Scientist: The target is the ribosomal processing cysteine protease Prp from Lactobacillales.

Target sequence: MIHVSFKHNQDKQIVSFEVSGHAGSGPYGYDLVCAAVSAVTIGTVNSLEKLAQFQPLVEVDEVEGGYLYLEILQDLSEEQLSTTQILLKSLYLTMQDLVKEYPSFIDVKS

Starting minibinder sequence: MSKKEFKEKFEEFEKMSVEELKDKIYEIADENDFDPEDRKIIDHFIAKFGNEDNKETLIHFLVAIIADVQ

Structure prediction before any mutation:
């Protein structure tokens, strides 16, 4: 089961997310959903670096894989914060779409 | 797949067009006899990320699929 979790601050801004279980072997179709989750997660991290122009804290399990934690620790400018929230909200909406299509493979908590 | 293998594959695929990358994904699906449900997952992904704005994400998906079928 792929687990995705988003955390918000008091201003309703996304400040961290965690994803796990996206590198496992599983039943029919699971491996492709894992590939999709991995691709959009890594793509979002890279977009933050390129478009919001900062490096968030990122922790991965390099031994077993299938784990990523991202946290916004920096004091961002208004422009960086706006871009960051758009990118993280886009990730959230993408994960929600995956839950709608594959509810037995992925769960999203917010 | 190792970090080094991943980086080498990524650099190779960056040289390809979005259309070539999409074609490569479907070639892998054909070569590995992906069934209709797997193809539907690929179709949904390509509909959203099979464009120039998301080329990097598309490449990550291709690399992940390659790792899954090997």
């Amino acid at each position: 089961m792929i687990h995705v979790s988003f955390k918000h601050n008091q201003d309703k801004q996304i400040v961290s997310f965690e994803v796990s279980g996206h590198a496992g072997s599983g039943p029919y179709g699971y491996d492709l959903v894992c590939a999709a989750v991995s691709a959009v997660t890594i793509g979002t991290v890279n977009s933050l670096e390129k478009l919001a122009q900062f490096q968030p804290l990122v922790e991965v399990d390099e031994v077993e894989g299938g784990y990523l934690y991202l946290e916004i620790l920096q004091d961002l400018s208004e422009e960086q914060l706006s871009t960051t929230q758009i990118l993280l909200k886009s990730l959230y909406l993408t994960m929600q779409d995956l839950v709608k299509e594959y509810p037995s493979f992925i769960d999203v908590k917010s | 797949m190792s970090k080094k293998e991943f980086k080498e594959k990524f650099e190779e695929f960056e040289k390809m067009s979005v259309e070539e990358l999409k074609d490569k994904i479907y070639e892998i699906a054909d070569e590995n006899d992906f069934d209709p449900e797997d193809r539907k997952i690929i179709d949904h992904f390509i509909a959203k990320f099979g464009n120039e704005d998301n080329k990097e994400t598309l490449i990550h998906f291709l690399v992940a699929i390659i790792a899954d079928v090997q």

Colleague: Every structure and outcome here is a computed prediction, with no binding measurement behind it.

Scientist: The first trial changes the binder by Ile42Trp and Glu56Leu. Ile42 rests on target Leu32, while Glu56 hydrogen-bonds to target Asn46 and forms a salt bridge with target Lys50. What happens?

Colleague: Computed binding goes down sharply, so the start remains the working design. The variant cannot be placed reliably on the target. Crowding by tryptophan or the loss of glutamate's polar contacts could be responsible.

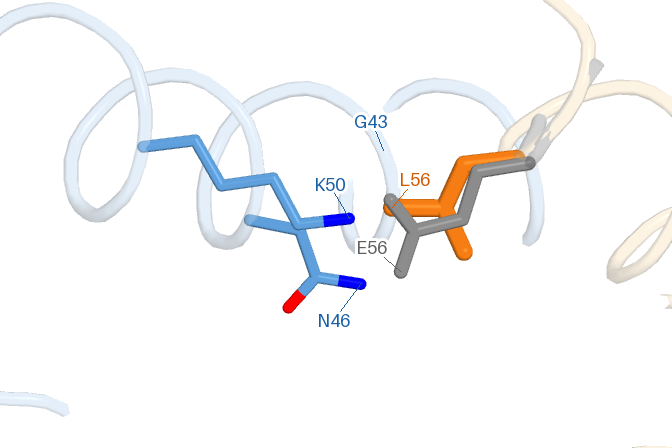
Glu56Leu is overlaid on the earlier pose near target Gly43, Asn46 and Lys50, with the old side chain gray, the new one orange and target residues blue. These views use one predicted model apiece and draw its polar contacts as dashes; a bond that most other predictions lack is treated as absent in the text.

Scientist: What about Glu56Asp at that same position, with Ile65Val, where isoleucine lies against target Leu32?

Colleague: The pair is predicted to improve binding and enters the working design. Asp56 only grazes target Lys50, and Val65 brushes target Leu32 and Ala35. Both side chains shorten while keeping their chemical character, but these lighter contacts don't explain the gain.

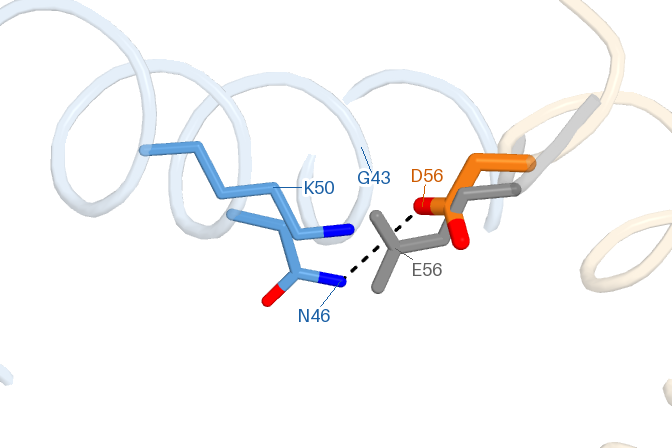
Glu56Asp is shown with target Gly43, Asn46 and Lys50.

Scientist: Next come Ile41Lys, Phe45Trp and Thr57Leu. Ile41 sits among target Gly29, Leu32, Val33 and Tyr102. Phe45 covers target Ala36 and Ala39, and Thr57 meets target Ala39 and Val40.

Colleague: These are expected to hurt badly, and none is kept. No dependable bound arrangement emerges. Lysine would bring a charge into a largely nonpolar patch, and the other changes add bulk against a target helix, so any of them could contribute.

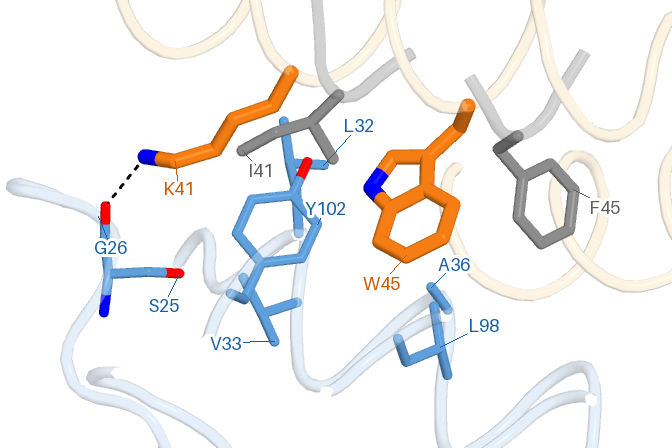
Ile41Lys and Phe45Trp appear with target Leu32, Val33, Ala36, Leu98 and Tyr102.

Scientist: How do Asp38Glu and Asp68Ser fare? Asp38 touches target Tyr28 and Leu32 and hydrogen-bonds to the backbone of target Gly29. Asp68 lies near target Asp31.

Colleague: Computed binding goes up, and both carry forward. Glu38 retains only the contact with target Leu32, while Ser68 skims target Asp31 and Leu32. Removing a negative charge beside another plausibly relieves repulsion, although the trial doesn't separate the two changes.

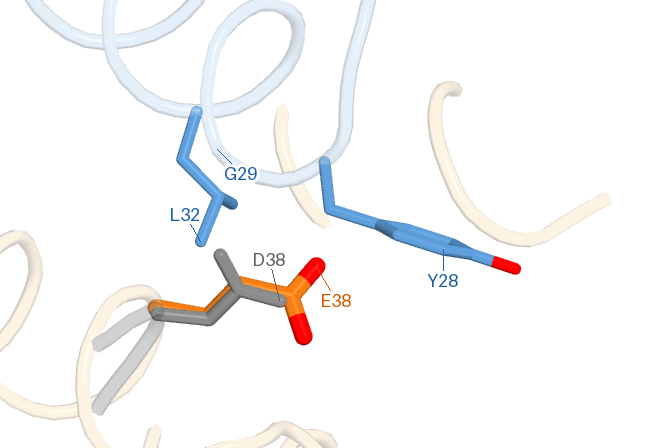
Asp38Glu is drawn beside target Tyr28, Gly29 and Leu32.

Scientist: And Lys40Phe with Ile41Leu? Lys40 just reaches target Tyr102, and Ile41 still contacts target Gly29, Leu32, Val33 and Tyr102.

Colleague: They are predicted to impair binding greatly, so the working design stands. Phe40 makes only glancing contact with target Glu101 and Tyr102, and Leu41 loses target Gly29. Leucine branches farther from the backbone than isoleucine and may fit less well, while the phenylalanine probably stays largely exposed.

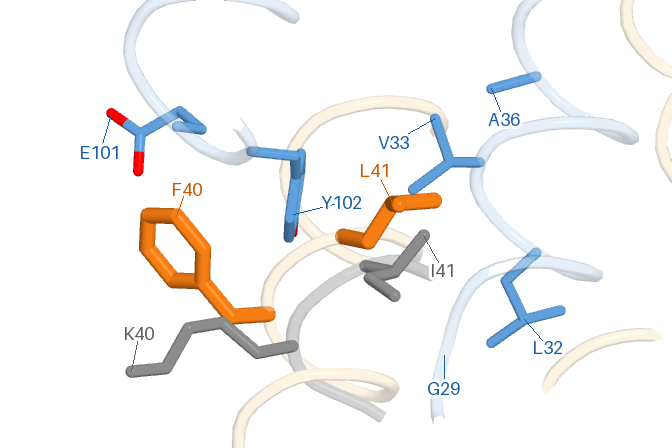
Ile41Leu and Lys40Phe are shown with target Gly29, Leu32, Val33, Glu101 and Tyr102.

Scientist: Take Phe34Tyr and Lys48Phe. Phe34, in a binder loop, leans on target Leu32, and Lys48 forms a salt bridge with target Asp97.

Colleague: Computed binding goes far down, and both are dropped. Tyr34 still meets target Leu32, but Phe48 finds no lasting partner. Losing the charge pair is a likely cost, though tyrosine's added hydroxyl may also matter.

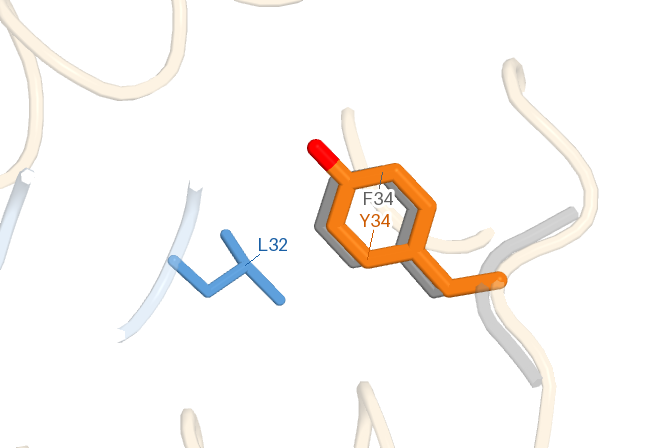
Phe34Tyr appears next to target Leu32.

Scientist: What of Asp35Leu, His44Arg and Phe45Ile? Asp35 grazes target Tyr28. His44 touches target Glu101 and hydrogen-bonds to target Tyr102, and Phe45 lies over target Ala36 and Ala39.

Colleague: The set is expected to hurt severely and is discarded. Leu35 settles against target Tyr28, and Arg44 makes salt bridges with target Asp97 and Glu101, but Ile45 keeps only target Ala36. Binder Ile41, Phe49 and Thr57 also lose contacts, despite gains at binder Glu37 and Phe61. New charge pairs apparently cannot make up for disturbed central packing.

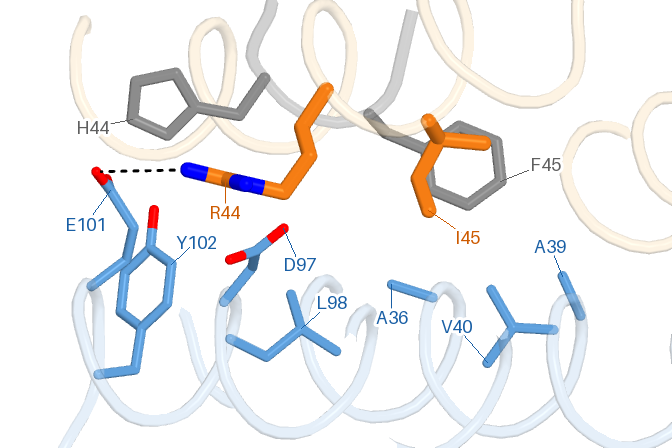
Phe45Ile and His44Arg are drawn with target Ala36, Ala39, Asp97, Glu101 and Tyr102.

Scientist: Then there are His60Trp and Ser68Arg. His60 rests on target Ala39 and Ile42, and Ser68 lightly touches target Asp31 and Leu32.

Colleague: Computed binding goes down, so neither stays. Trp60 keeps the same partners. Arg68 forms a salt bridge with target Asp31, hydrogen-bonds to the target backbone at His22, Gly24 and Asp31, and touches target Ala23 and Cys34. Those contacts look favorable and leave the decline unexplained.

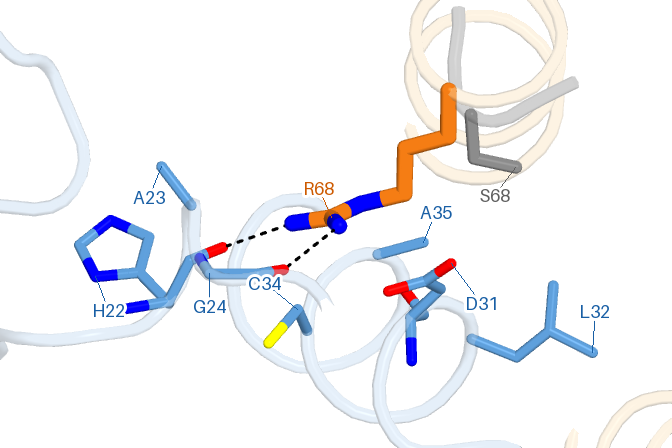
Ser68Arg is shown among target His22, Ala23, Gly24, Asp31 and Cys34.

Scientist: Suppose His60Phe comes with Phe49Gly, where the existing phenylalanine contacts target Val40 and Thr94?

Colleague: That is predicted to impair binding heavily and isn't adopted. Phe60 adds target Gly43 to histidine's partners, but Gly49 loses hold of the target, and binder Glu38 ends up near the like-charged target Asp31. Glycine removes a large nonpolar side chain and tends to destabilize helices, which may outweigh any gain.

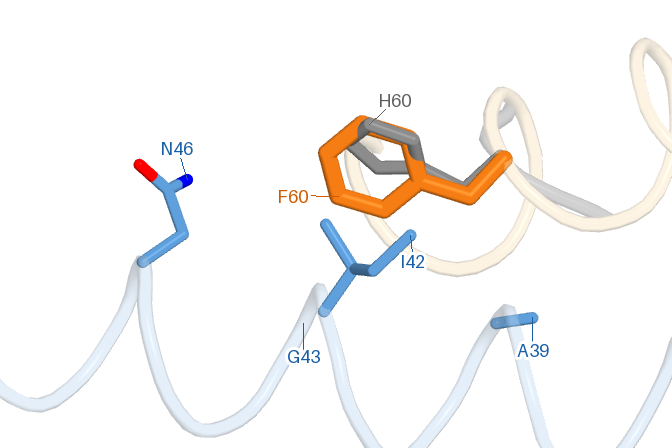
His60Phe appears with target Ala39, Ile42, Gly43 and Asn46.

Scientist: What follows from Phe34Leu and Thr57Met? Phe34 touches target Leu32, and Thr57 sits against target Ala39 and Val40.

Colleague: They are expected to hurt, leaving the working design as it is. Leu34 hardly reaches target Leu32, and Met57 trades target Ala39 for Gly43. Leucine may be too short for its site, or methionine too long for such a close approach.

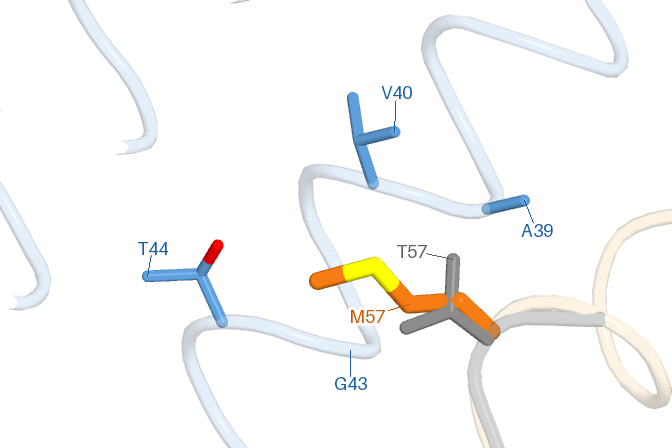
Thr57Met is drawn against target Ala39, Val40, Gly43 and Thr44.

Scientist: Consider His44Lys and Lys48His. His44 contacts target Glu101 and hydrogen-bonds to target Tyr102, while Lys48 pairs with target Asp97.

Colleague: Computed binding goes down steeply, and the pair is set aside. Lys44 gains a salt bridge with target Glu101 and touches target Tyr102 without the hydrogen bond, though the backbone of binder Ile41 gains one there. His48 rests on target Glu101, giving up the Asp97 bridge. The exact placement of polar groups seems to matter along this acidic edge.

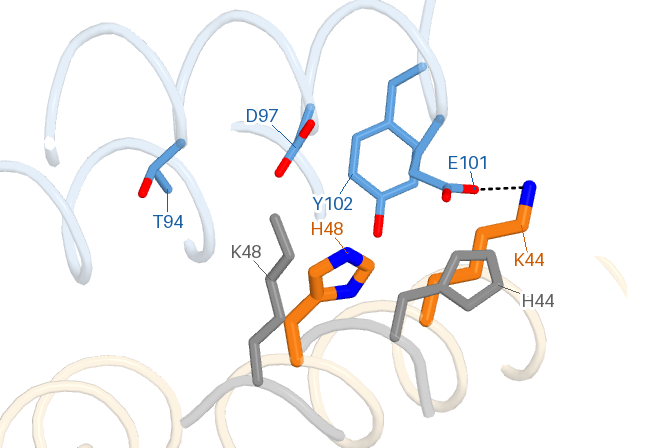
His44Lys and Lys48His are shown with target Thr94, Asp97, Glu101 and Tyr102.

Scientist: How about His44Asn at that same histidine, plus Asp53Glu, at a loop position with no persistent target contact?

Colleague: These are expected to help, and both join the working design. Asn44 keeps the hydrogen bond to target Tyr102 without leaning on target Glu101, and Glu53 stays clear of the target. A compact, neutral hydrogen-bonding group may suit this spot, though an indirect effect of the loop change is possible.

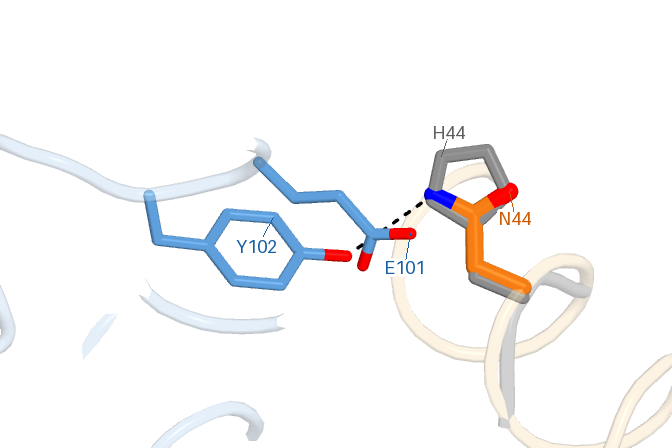
His44Asn appears beside target Glu101 and Tyr102.

Scientist: Now take Phe6Arg, His60Leu and Val63Ile. Of the old residues, only His60 consistently meets the target, at Ala39 and Ile42.

Colleague: Computed binding goes up, and all three are kept. Leu60 has the same partners, while Arg6 and Ile63 make no regular target contact. Leucine favors helices and may match this nonpolar surface better than histidine, but the other changes could act through the binder's own fold.

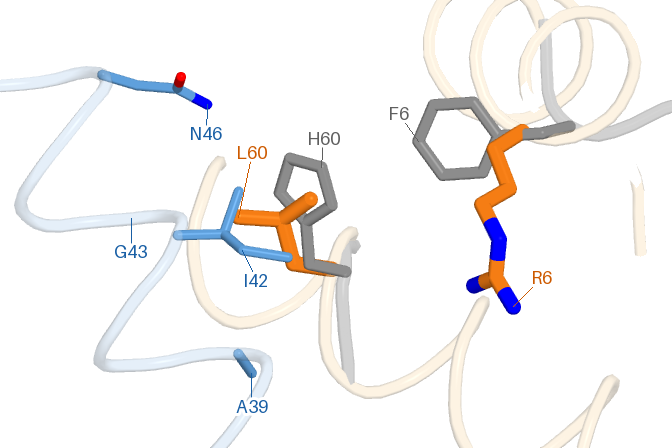
His60Leu and Phe6Arg are shown, along with target Ala39, Ile42, Gly43 and Asn46.

Scientist: What do Glu38His and Ala64Phe do? Glu38 lies against target Leu32, and Ala64 against target Ala35.

Colleague: Predicted binding is essentially unchanged, so the working design stays. His38 adds target Tyr28 and Gly29 and a hydrogen bond to target Asp31. Phe64 spreads across target Ala35, Ser38, Ala39 and Ile42. The larger footprint brings no clear benefit, and the contacts don't reveal why.

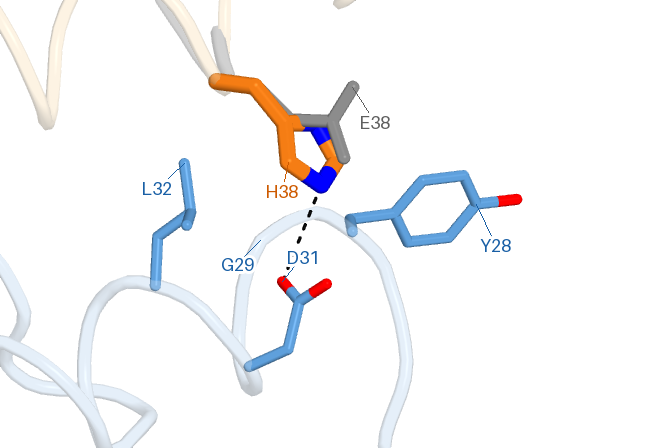
Glu38His is drawn with target Tyr28, Gly29, Asp31 and Leu32.

Scientist: And Phe45Trp with Leu60Pro? Phe45 now covers target Ala36, Ala39 and Val40, and Leu60 touches target Ala39 and Ile42.

Colleague: Together they are predicted to impair binding strongly, and neither is retained. Both positions keep their partners, yet binder Asn44 loses its hydrogen bond, Ile41 loses target Val33, and Val65 loses target Leu32. Proline may distort its helix, or tryptophan may wedge the surfaces apart.

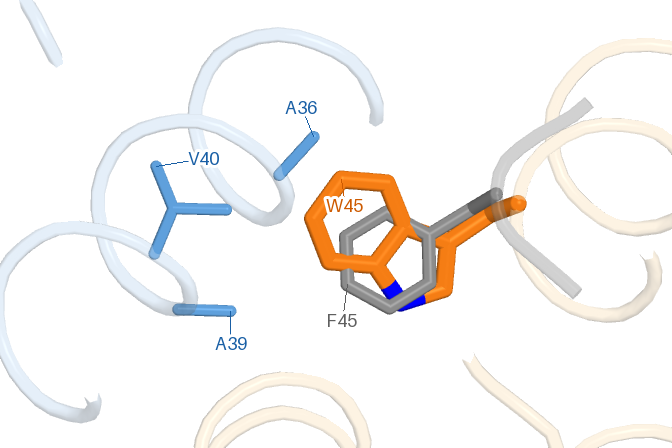
Phe45Trp appears over target Ala36, Ala39 and Val40.

Scientist: Another trial pairs Ile41Trp with Ser68Leu. Ile41 contacts target Gly29, Leu32, Val33 and Tyr102, and Ser68 brushes target Asp31 and Leu32.

Colleague: Computed binding goes down a long way, and both are left out. Trp41 exchanges target Gly29 for Ala36, and Leu68 presses more firmly on serine's neighbors. Meanwhile binder Phe45 loses target Ala39 and binder Val65 loses target Leu32, suggesting that the added bulk displaces nearby packing.

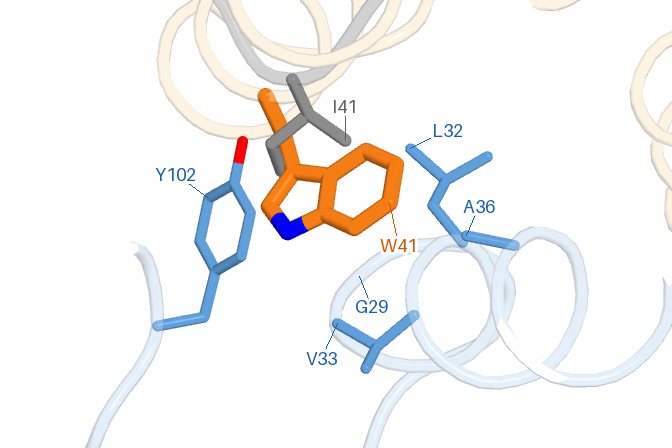
Ile41Trp is shown among target Gly29, Leu32, Val33, Ala36 and Tyr102.

Scientist: What about Lys9Tyr and Glu38Phe? Lys9 has no stable target partner, and Glu38 touches target Leu32.

Colleague: The combination is expected to hurt and isn't carried forward. Tyr9 stays off the target. Phe38 keeps target Leu32 and reaches target Tyr30, as do binder Phe34 and Val69. However, binder Ile41 loses target Gly29 and Val33, and binder Phe49 loses target Thr94. Engaging that tyrosine may pull the binder out of position.

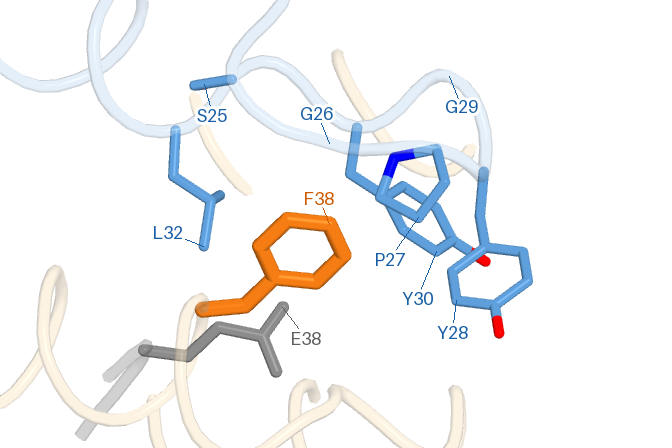
Glu38Phe is drawn near target Tyr28, Gly29, Tyr30 and Leu32.

Scientist: Which design comes out best overall?

Colleague: The one carrying Phe6Arg, Asp38Glu, His44Asn, Asp53Glu, Glu56Asp, His60Leu, Val63Ile, Ile65Val and Asp68Ser. Its computed binding is far better than the start's, and its interface is predicted with confidence.

Its sequence is: MSKKERKEKFEEFEKMSVEELKDKIYEIADENDFDPEERKIIDNFIAKFGNEENKDTLILFLIAVIASVQ

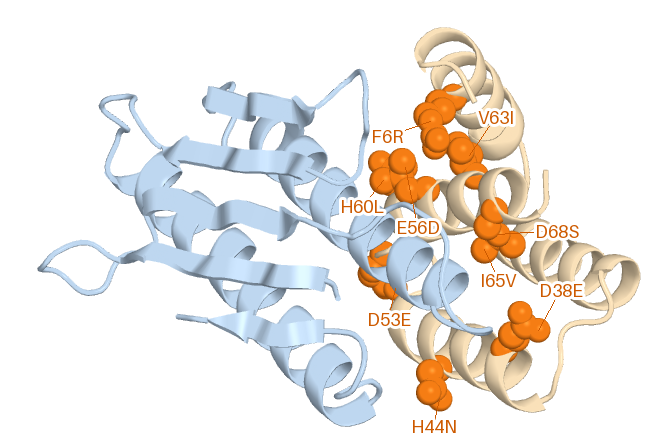
The whole final complex shows the target in pale blue and the binder in pale orange, with side chains that differ from the start as orange spheres.

Scientist: So what does this target want from a binder?

Colleague: The predictions favor two helices fitted closely to the target's nonpolar face from Leu32 to Ile42. Binder Phe34, Glu38, Ile41, Ile42 and Val65 surround target Leu32. The rings of binder Phe45 and Phe61 cover the target's small alanines, and binder Phe49 reaches target Val40 and Thr94. The binder's compact Thr57 and Ala64 and aliphatic Leu60 complete that surface.

At the rim, they favor a small hydrogen-bonding residue at binder position 44 for target Tyr102, an acid at 56, where aspartate bridges to target Lys50 in the final model, and a small neutral residue at 68 near target Asp31. Binder Lys48 seems worth keeping, although its salt bridge is absent from the final model.

Because the changes come in groups, these preferences are inferences. The predictions argue against replacing binder Ile41 or Phe45, putting glycine or proline in the contact helices, and gaining rim contacts at the expense of central packing.